Scientist: What is the target, and where does the nanobody sit on it?

Colleague: It is major sperm protein from the whipworm Trichuris. The modelled site is a stretch of strand and loop with exposed backbone, acidic side chains and a hydrophobic patch. All structures and outcomes here are computed predictions, not measurements.

Scientist: The target sequence is: MAKQMPADIKTEPLDKLYFNAPFKEKKNYKIAVTNTGAKPLAWCVKSTNVSRISFDPSAGVLDANETFMFTAVTEVFEPTPENLKQDQITIEWILAPDGEGRKFNREWMQRDVIVRRKHITVFYNP

The starting nanobody is: QVQLVESGGGLVQAEGSLRLSCLVSGDTSNAQNLGWYRQAPGKQREFVARILFLDKTNYADSVRGRFTISKDNSKKTLYLQMGSLQPEDTAVYYCRLRGVDIYWGQGTQVTVSS

Folding the sequences together gives this model.
Amino acid sequence: MAKQMPADIKTEPLDKLYFNAPFKEKKNYKIAVTNTGAKPLAWCVKSTNVSRISFDPSAGVLDANETFMFTAVTEVFEPTPENLKQDQITIEWILAPDGEGRKFNREWMQRDVIVRRKHITVFYNP
Amino acid sequence: QVQLVESGGGLVQAEGSLRLSCLVSGDTSNAQNLGWYRQAPGKQREFVARILFLDKTNYADSVRGRFTISKDNSKKTLYLQMGSLQPEDTAVYYCRLRGVDIYWGQGTQVTVSS
């Protein structure tokens, strides 16, 4: 059984996201994800700083050529030199399984499938 | 809640034209994409056309050049103008709204006779 490569995604922002001071309130940052291919993709997103950065939604399915915006939500924190180091947001995706509906299922990522990844670096501007 | 109601389907001769409407009601504050899908008997529901959140349009290859999607925000209505209709366009046409959740209408039948 041959594994098929998922098509690429495009993101806005492309590879860098800047979180600007002040950090005294929750902030919402929109990230657009586009499926550039002809087949549906299943995607999910995570960060290196799970206590600070969360996502709404954190997973979904993208039809051919569909663009969808999800939100990265930052928590309140007190900036220090130690806690302003870069973070990373990672979007992972696979070809969505045929005939299994349009609701993301985490088990799909555990199958023998090609998982592609894209990173967005998070910079904090004090 | 969002509710979608399609109308404008019917029987039309090949090469004819038809305009579908989809009335959108309810809380649409999180809506991002509005579109049309269709399902012919014995086939899977397939994408036809959509308007993305920056008013970009996408079309399936099979309808590009023949179908035009548009919207009227004041009437909360999505349209699909279908021209040069062929028998293979026969299907139930569904309106779809995508935000965090996905909403479907109940569909309108389009039948194209030769």

Numbering runs sequentially along each chain, without an antibody scheme. What happens in the first step, asparagine 58 to serine in CDR2?

Colleague: Predicted binding is reduced. Asn58 only grazes the target's Asn65, and the serine variant cannot be placed reliably. A shorter side chain may fall out of reach.

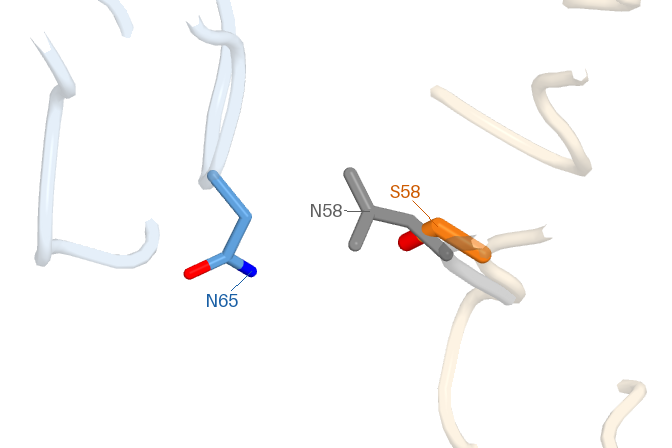
Asparagine 58 to serine near target Asn65, with the old side chain gray, the new one orange and target residues blue. The close-ups each come from a single predicted structure, whose polar contacts are dashed; the discussion ignores those that don't recur across predictions.

Scientist: And glutamine 32 to valine, in CDR1?

Colleague: The calculation disfavors it. Gln32 lies against target Phe68 and Met69 and hydrogen bonds to the Met69 backbone. Valine's side chain cannot make that bond, which may be why no dependable pose emerges.

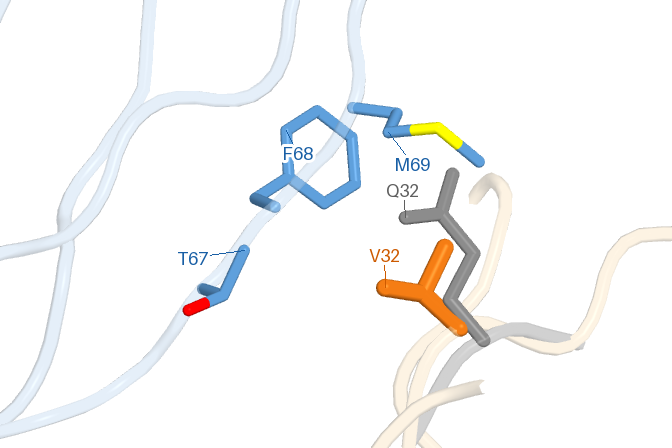
Glutamine 32 to valine, overlaid on the earlier pose, with target Thr67, Phe68 and Met69.

Scientist: What about arginine 96 to serine, in CDR3?

Colleague: It is predicted to be damaging. Arg96 forms salt bridges with target Asp63 and Glu66. The variant's placement is uncertain, but serine has neither the charge nor the length to replace them.

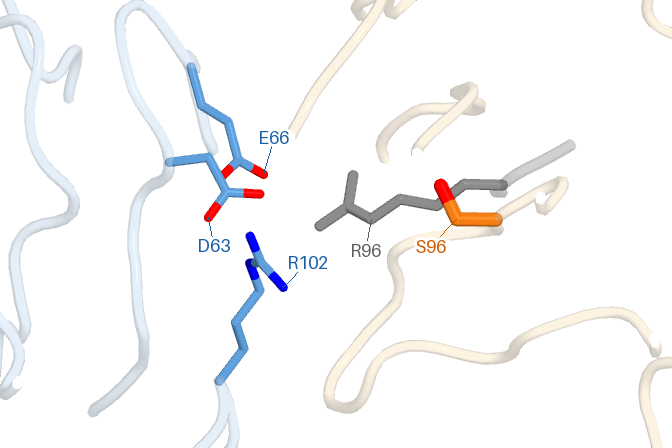
Arginine 96 to serine, with target Asp63, Glu66 and Arg102.

Scientist: Phenylalanine 53 to leucine, in CDR2?

Colleague: Predicted affinity decreases. The ring rests on target Thr67 and Met69, and with leucine the complex is poorly defined. That surface probably suits a broad aromatic face.

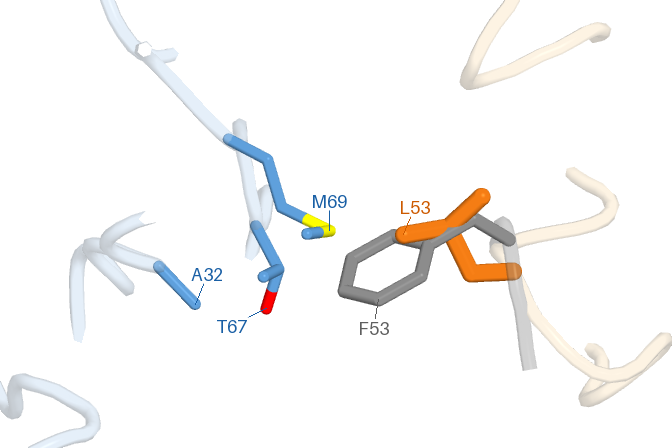
Phenylalanine 53 to leucine, with target Ala32, Thr67 and Met69.

Scientist: Next door, leucine 52 to asparagine?

Colleague: It is predicted to be tolerated, with essentially no change. Leucine's packing against target Thr67 disappears and asparagine finds no lasting partner, while binder Ile102 gains contact with target Gly101. The starting sequence remains the working design.

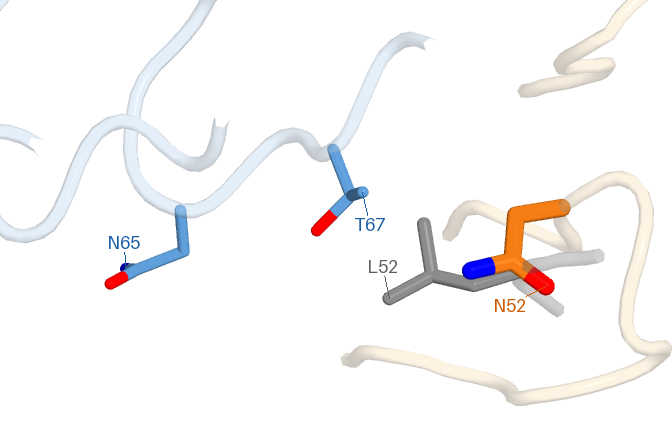
Leucine 52 to asparagine, with target Asn65 and Thr67.

Scientist: How does glycine 99 to aspartate fare, in CDR3?

Colleague: It is expected to reduce affinity. Gly99 only brushes target Phe68, and the variant has no reliable pose, so contacts explain little. Added negative charge may be unwelcome near an acidic site.

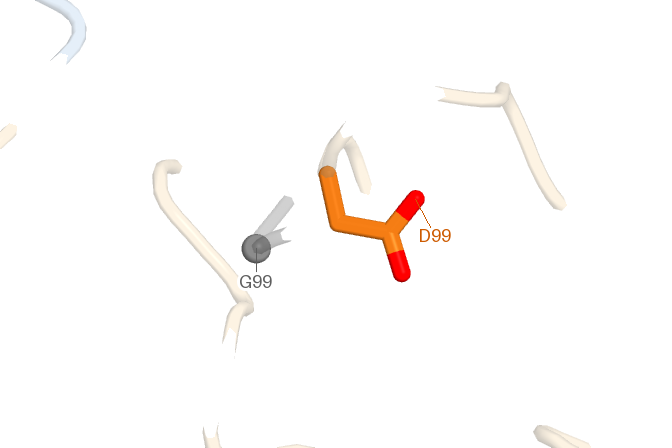
Glycine 99 to aspartate, with no target residue close enough to draw.

Scientist: Suppose we combine arginine 50 to lysine with phenylalanine 53 to glutamine?

Colleague: The pair is disfavored by the calculation. In CDR2, Arg50 hydrogen bonds to the backbone of target Ala64 and leans on Glu66, while Phe53 covers target Thr67 and Met69. The variant's docking is uncertain, and losing either the guanidinium group or the ring could be responsible.

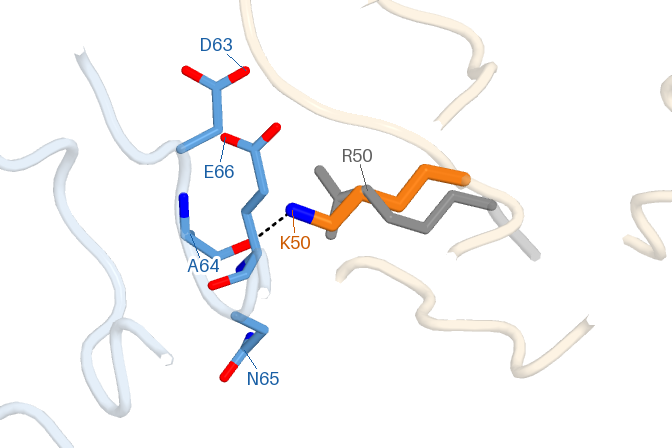
Arginine 50 to lysine, with target Asp63, Ala64, Asn65 and Glu66.

Scientist: What does asparagine 58 to glutamine do?

Colleague: Predicted binding is improved. Where asparagine merely skimmed target Asn65, glutamine packs against it and hydrogen bonds to its backbone. Taken with the serine result, this suggests that reach matters. Gln58 enters the working design.

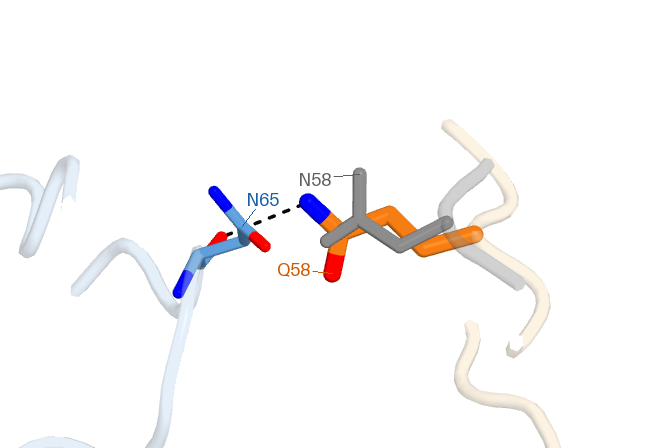
Asparagine 58 to glutamine, beside target Asn65.

Scientist: And leucine 54 to arginine with aspartate 101 to glutamate?

Colleague: This step is predicted to be advantageous, and both mutations are kept. Leu54 in CDR2 had no stable contact, whereas arginine forms a salt bridge with target Glu12. In CDR3, either acid at 101 only grazes target Lys103. The new bridge is a plausible explanation, though neither mutation is tested alone.

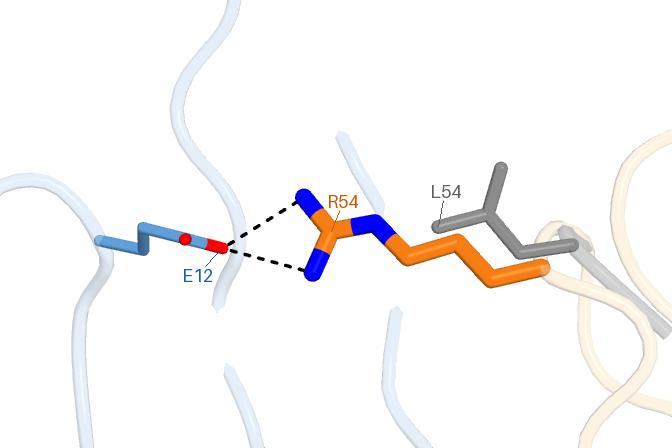
Leucine 54 to arginine, beside target Glu12.

Scientist: How about leucine 52 to glutamine?

Colleague: Predicted affinity increases, so Gln52 joins the working design. Leucine by now hardly meets target Thr67. Glutamine hydrogen bonds to the target backbone at Asn65 and Thr67 and lies against Glu66 and Thr67. Binder Phe53 also gains packing on target Glu12 and Ala32. Glutamine's extra methylene seems to carry the amide to backbone that asparagine could not reach.

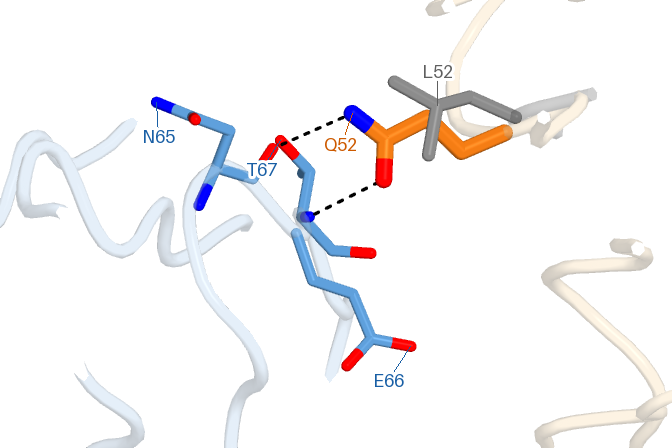
Leucine 52 to glutamine, with target Asn65, Glu66 and Thr67.

Scientist: Arginine 50 to lysine, together with arginine 54 to tyrosine?

Colleague: Predicted binding is sharply reduced, and no trustworthy pose remains. Tyrosine cannot keep the salt bridge to target Glu12, and lysine may not reproduce Arg50's bond to the target's Ala64 backbone. Their shares of the loss cannot be separated.

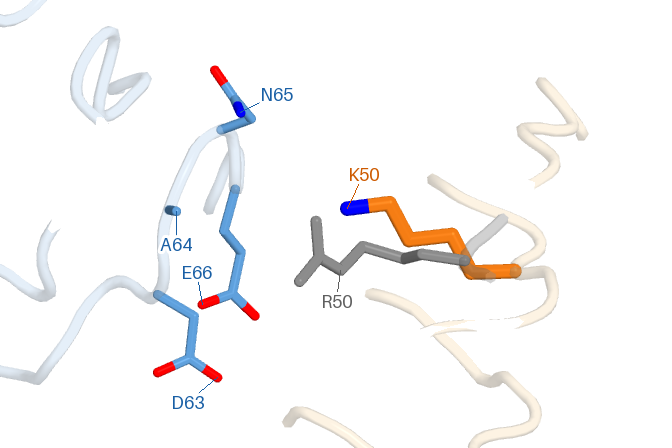
Arginine 50 to lysine, near target Asp63, Ala64, Asn65 and Glu66.

Scientist: What comes of alanine 31 to valine, glycine 99 to arginine and isoleucine 102 to tyrosine?

Colleague: Together they are expected to enhance affinity, and all are carried forward. Binder Tyr102 packs against the target's Arg102, which isoleucine scarcely reached, and aromatic rings often pair well with arginine. Position 31 in CDR1 still lacks a steady contact, and Arg99, like glycine, just brushes target Phe68. Hydrogen bonds from binder Asn33 to the target's Thr67 backbone and from framework Tyr37 to target Asp63 are lost. No single mutation can take the credit.

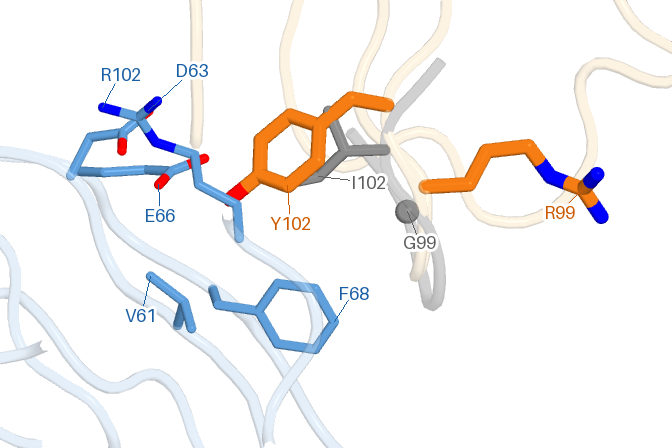
Isoleucine 102 to tyrosine and glycine 99 to arginine, with target Val61, Asp63, Glu66, Phe68 and Arg102.

Scientist: And glutamine 52 to aspartate, arginine 54 to leucine and tyrosine 102 to isoleucine?

Colleague: The calculation disfavors this step. Asp52 and Leu54 hold no steady contacts, so the backbone bonds and the bridge to target Glu12 vanish, as does binder Phe53's packing on target Glu12 and Ala32. Ile102 still rests on target Arg102, which points tentatively to the CDR2 mutations.

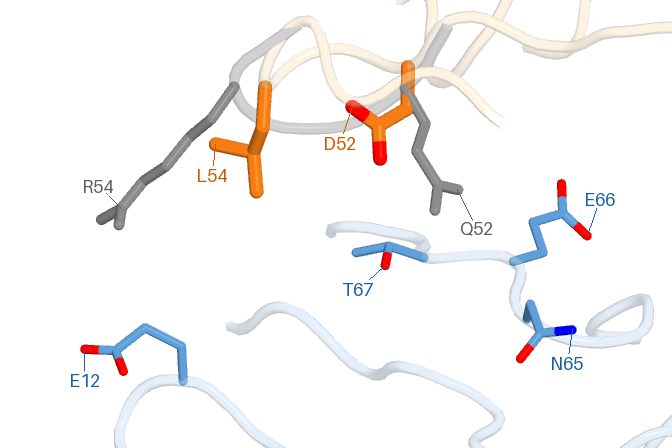
Glutamine 52 to aspartate and arginine 54 to leucine, with target Glu12, Asn65, Glu66 and Thr67.

Scientist: What about arginine 99 to tyrosine?

Colleague: Predicted affinity decreases steeply. Both residues only skim target Phe68. Binder Gln58 loses its packing on target Asn65, while binder Asn33 and Tyr102 gain hydrogen bonds to the target's Thr67 backbone and Glu66, respectively. These shifts do not explain so large a drop.

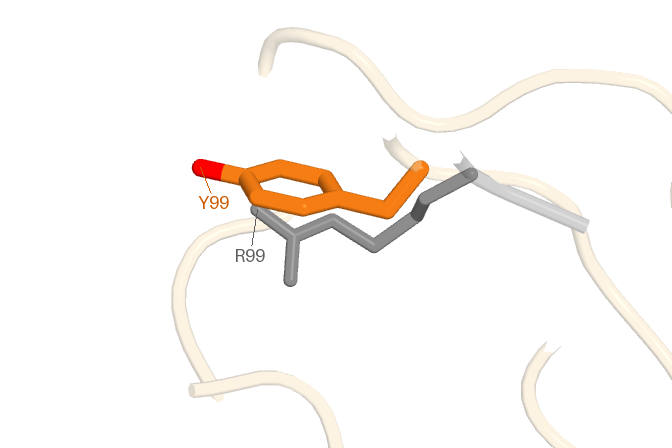
Arginine 99 to tyrosine, with no target residue near enough to show.

Scientist: Arginine 96 to glycine, plus arginine 98 to leucine?

Colleague: That is predicted to be severely damaging. Arg96 bridged to target Asp63 and Glu66, despite the like charge of target Arg102 nearby. Arg98, also in CDR3, bridged to Glu66 and bonded to the target's Val61 backbone. Of their contacts, only position 98's packing on target Phe68 survives. Binder Arg50 trades its Ala64 bond for a bridge to Glu66, and binder Asn33 gains contacts, but these apparently cannot compensate.

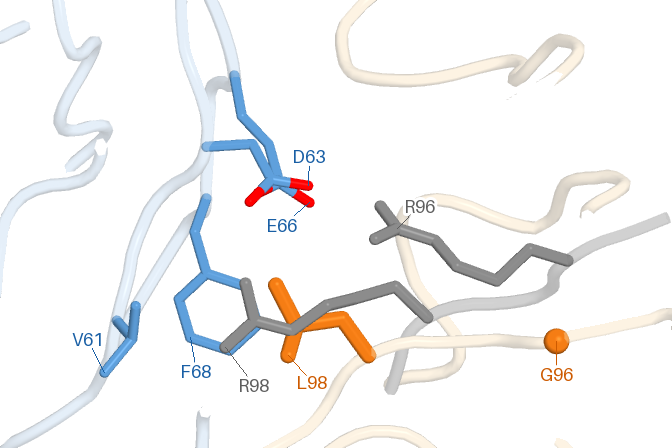
Arginine 98 to leucine and arginine 96 to glycine, with target Val61, Asp63, Glu66 and Phe68.

Scientist: How do glutamine 32 to glutamate and arginine 98 to histidine fare?

Colleague: They are strongly disfavored by the calculation. Binder Glu32 loses glutamine's hold on target Phe68 and Met69. His98 keeps the contacts with target Val61 and Phe68, but a hydrogen bond replaces the salt bridge to Glu66. Binder Arg50 and Gln52 lose bonds to target Ala64 and Asn65, although binder Glu101 gains a bridge to target Lys103. A less positive binding face probably suits this site poorly.

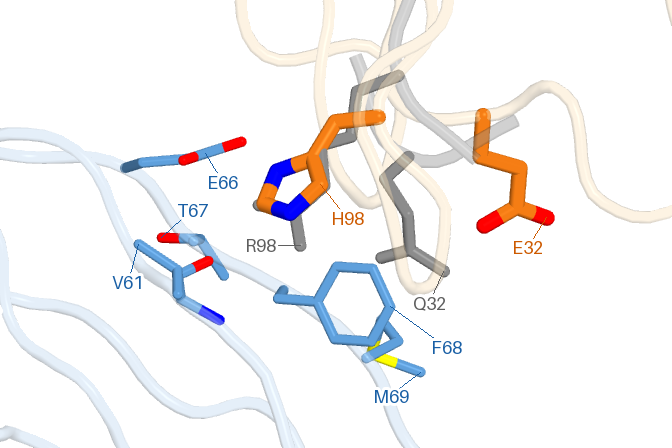
Arginine 98 to histidine and glutamine 32 to glutamate, with target Val61, Glu66, Thr67, Phe68 and Met69.

Scientist: And arginine 99 to proline?

Colleague: Predicted binding is greatly reduced. Proline grazes target Phe68 as arginine did, and binder Asn33, Tyr37 and Trp104 even gain contacts, so the contacts do not account for it. Given the aspartate and tyrosine results, positive charge here may help at a distance. Proline could also constrain the loop.

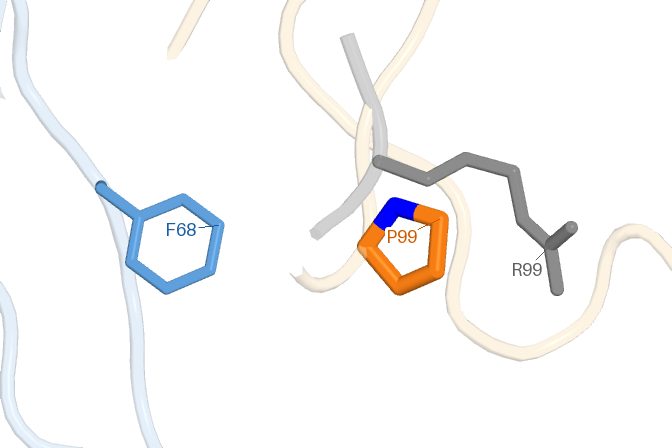
Arginine 99 to proline, beside target Phe68.

Scientist: Which design comes out best overall?

Colleague: The working design carrying Val31, Gln52, Arg54, Gln58, Arg99, Glu101 and Tyr102. Its predicted binding is far better than at the start, and its interface is modelled with confidence.

Its sequence is: QVQLVESGGGLVQAEGSLRLSCLVSGDTSNVQNLGWYRQAPGKQREFVARIQFRDKTQYADSVRGRFTISKDNSKKTLYLQMGSLQPEDTAVYYCRLRRVEYYWGQGTQVTVSS

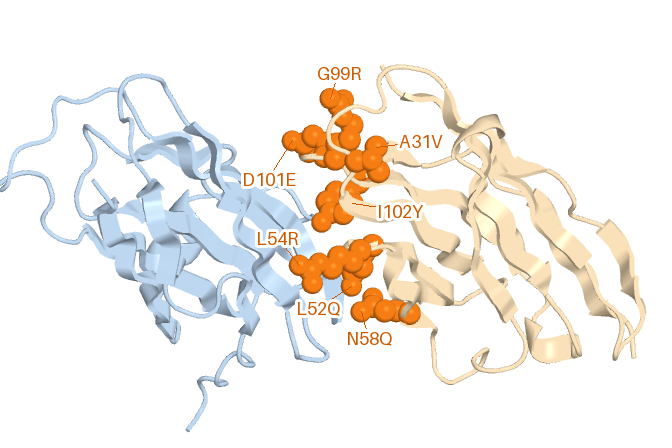
The final complex, with the target pale blue, the binder pale orange and side chains that differ from the start as orange spheres.

Scientist: So what does this target want from a binder?

Colleague: The predictions favor arginines facing its acids: binder Arg96 and Arg98 at the Asp63 and Glu66 patch, and Arg54 at target Glu12. They also favor long polar side chains that reach exposed target backbone, namely glutamine at 32, 52 and 58 and probably arginine at 50. An aromatic ring is preferred at 53, tyrosine fits at 102 though its own contribution is unresolved, and arginine is favored at 99 despite little direct contact. The calculations argue against shortening those glutamines, removing the arginines or the ring at 53, and introducing acids at 99 or, less certainly, at 32 and 52.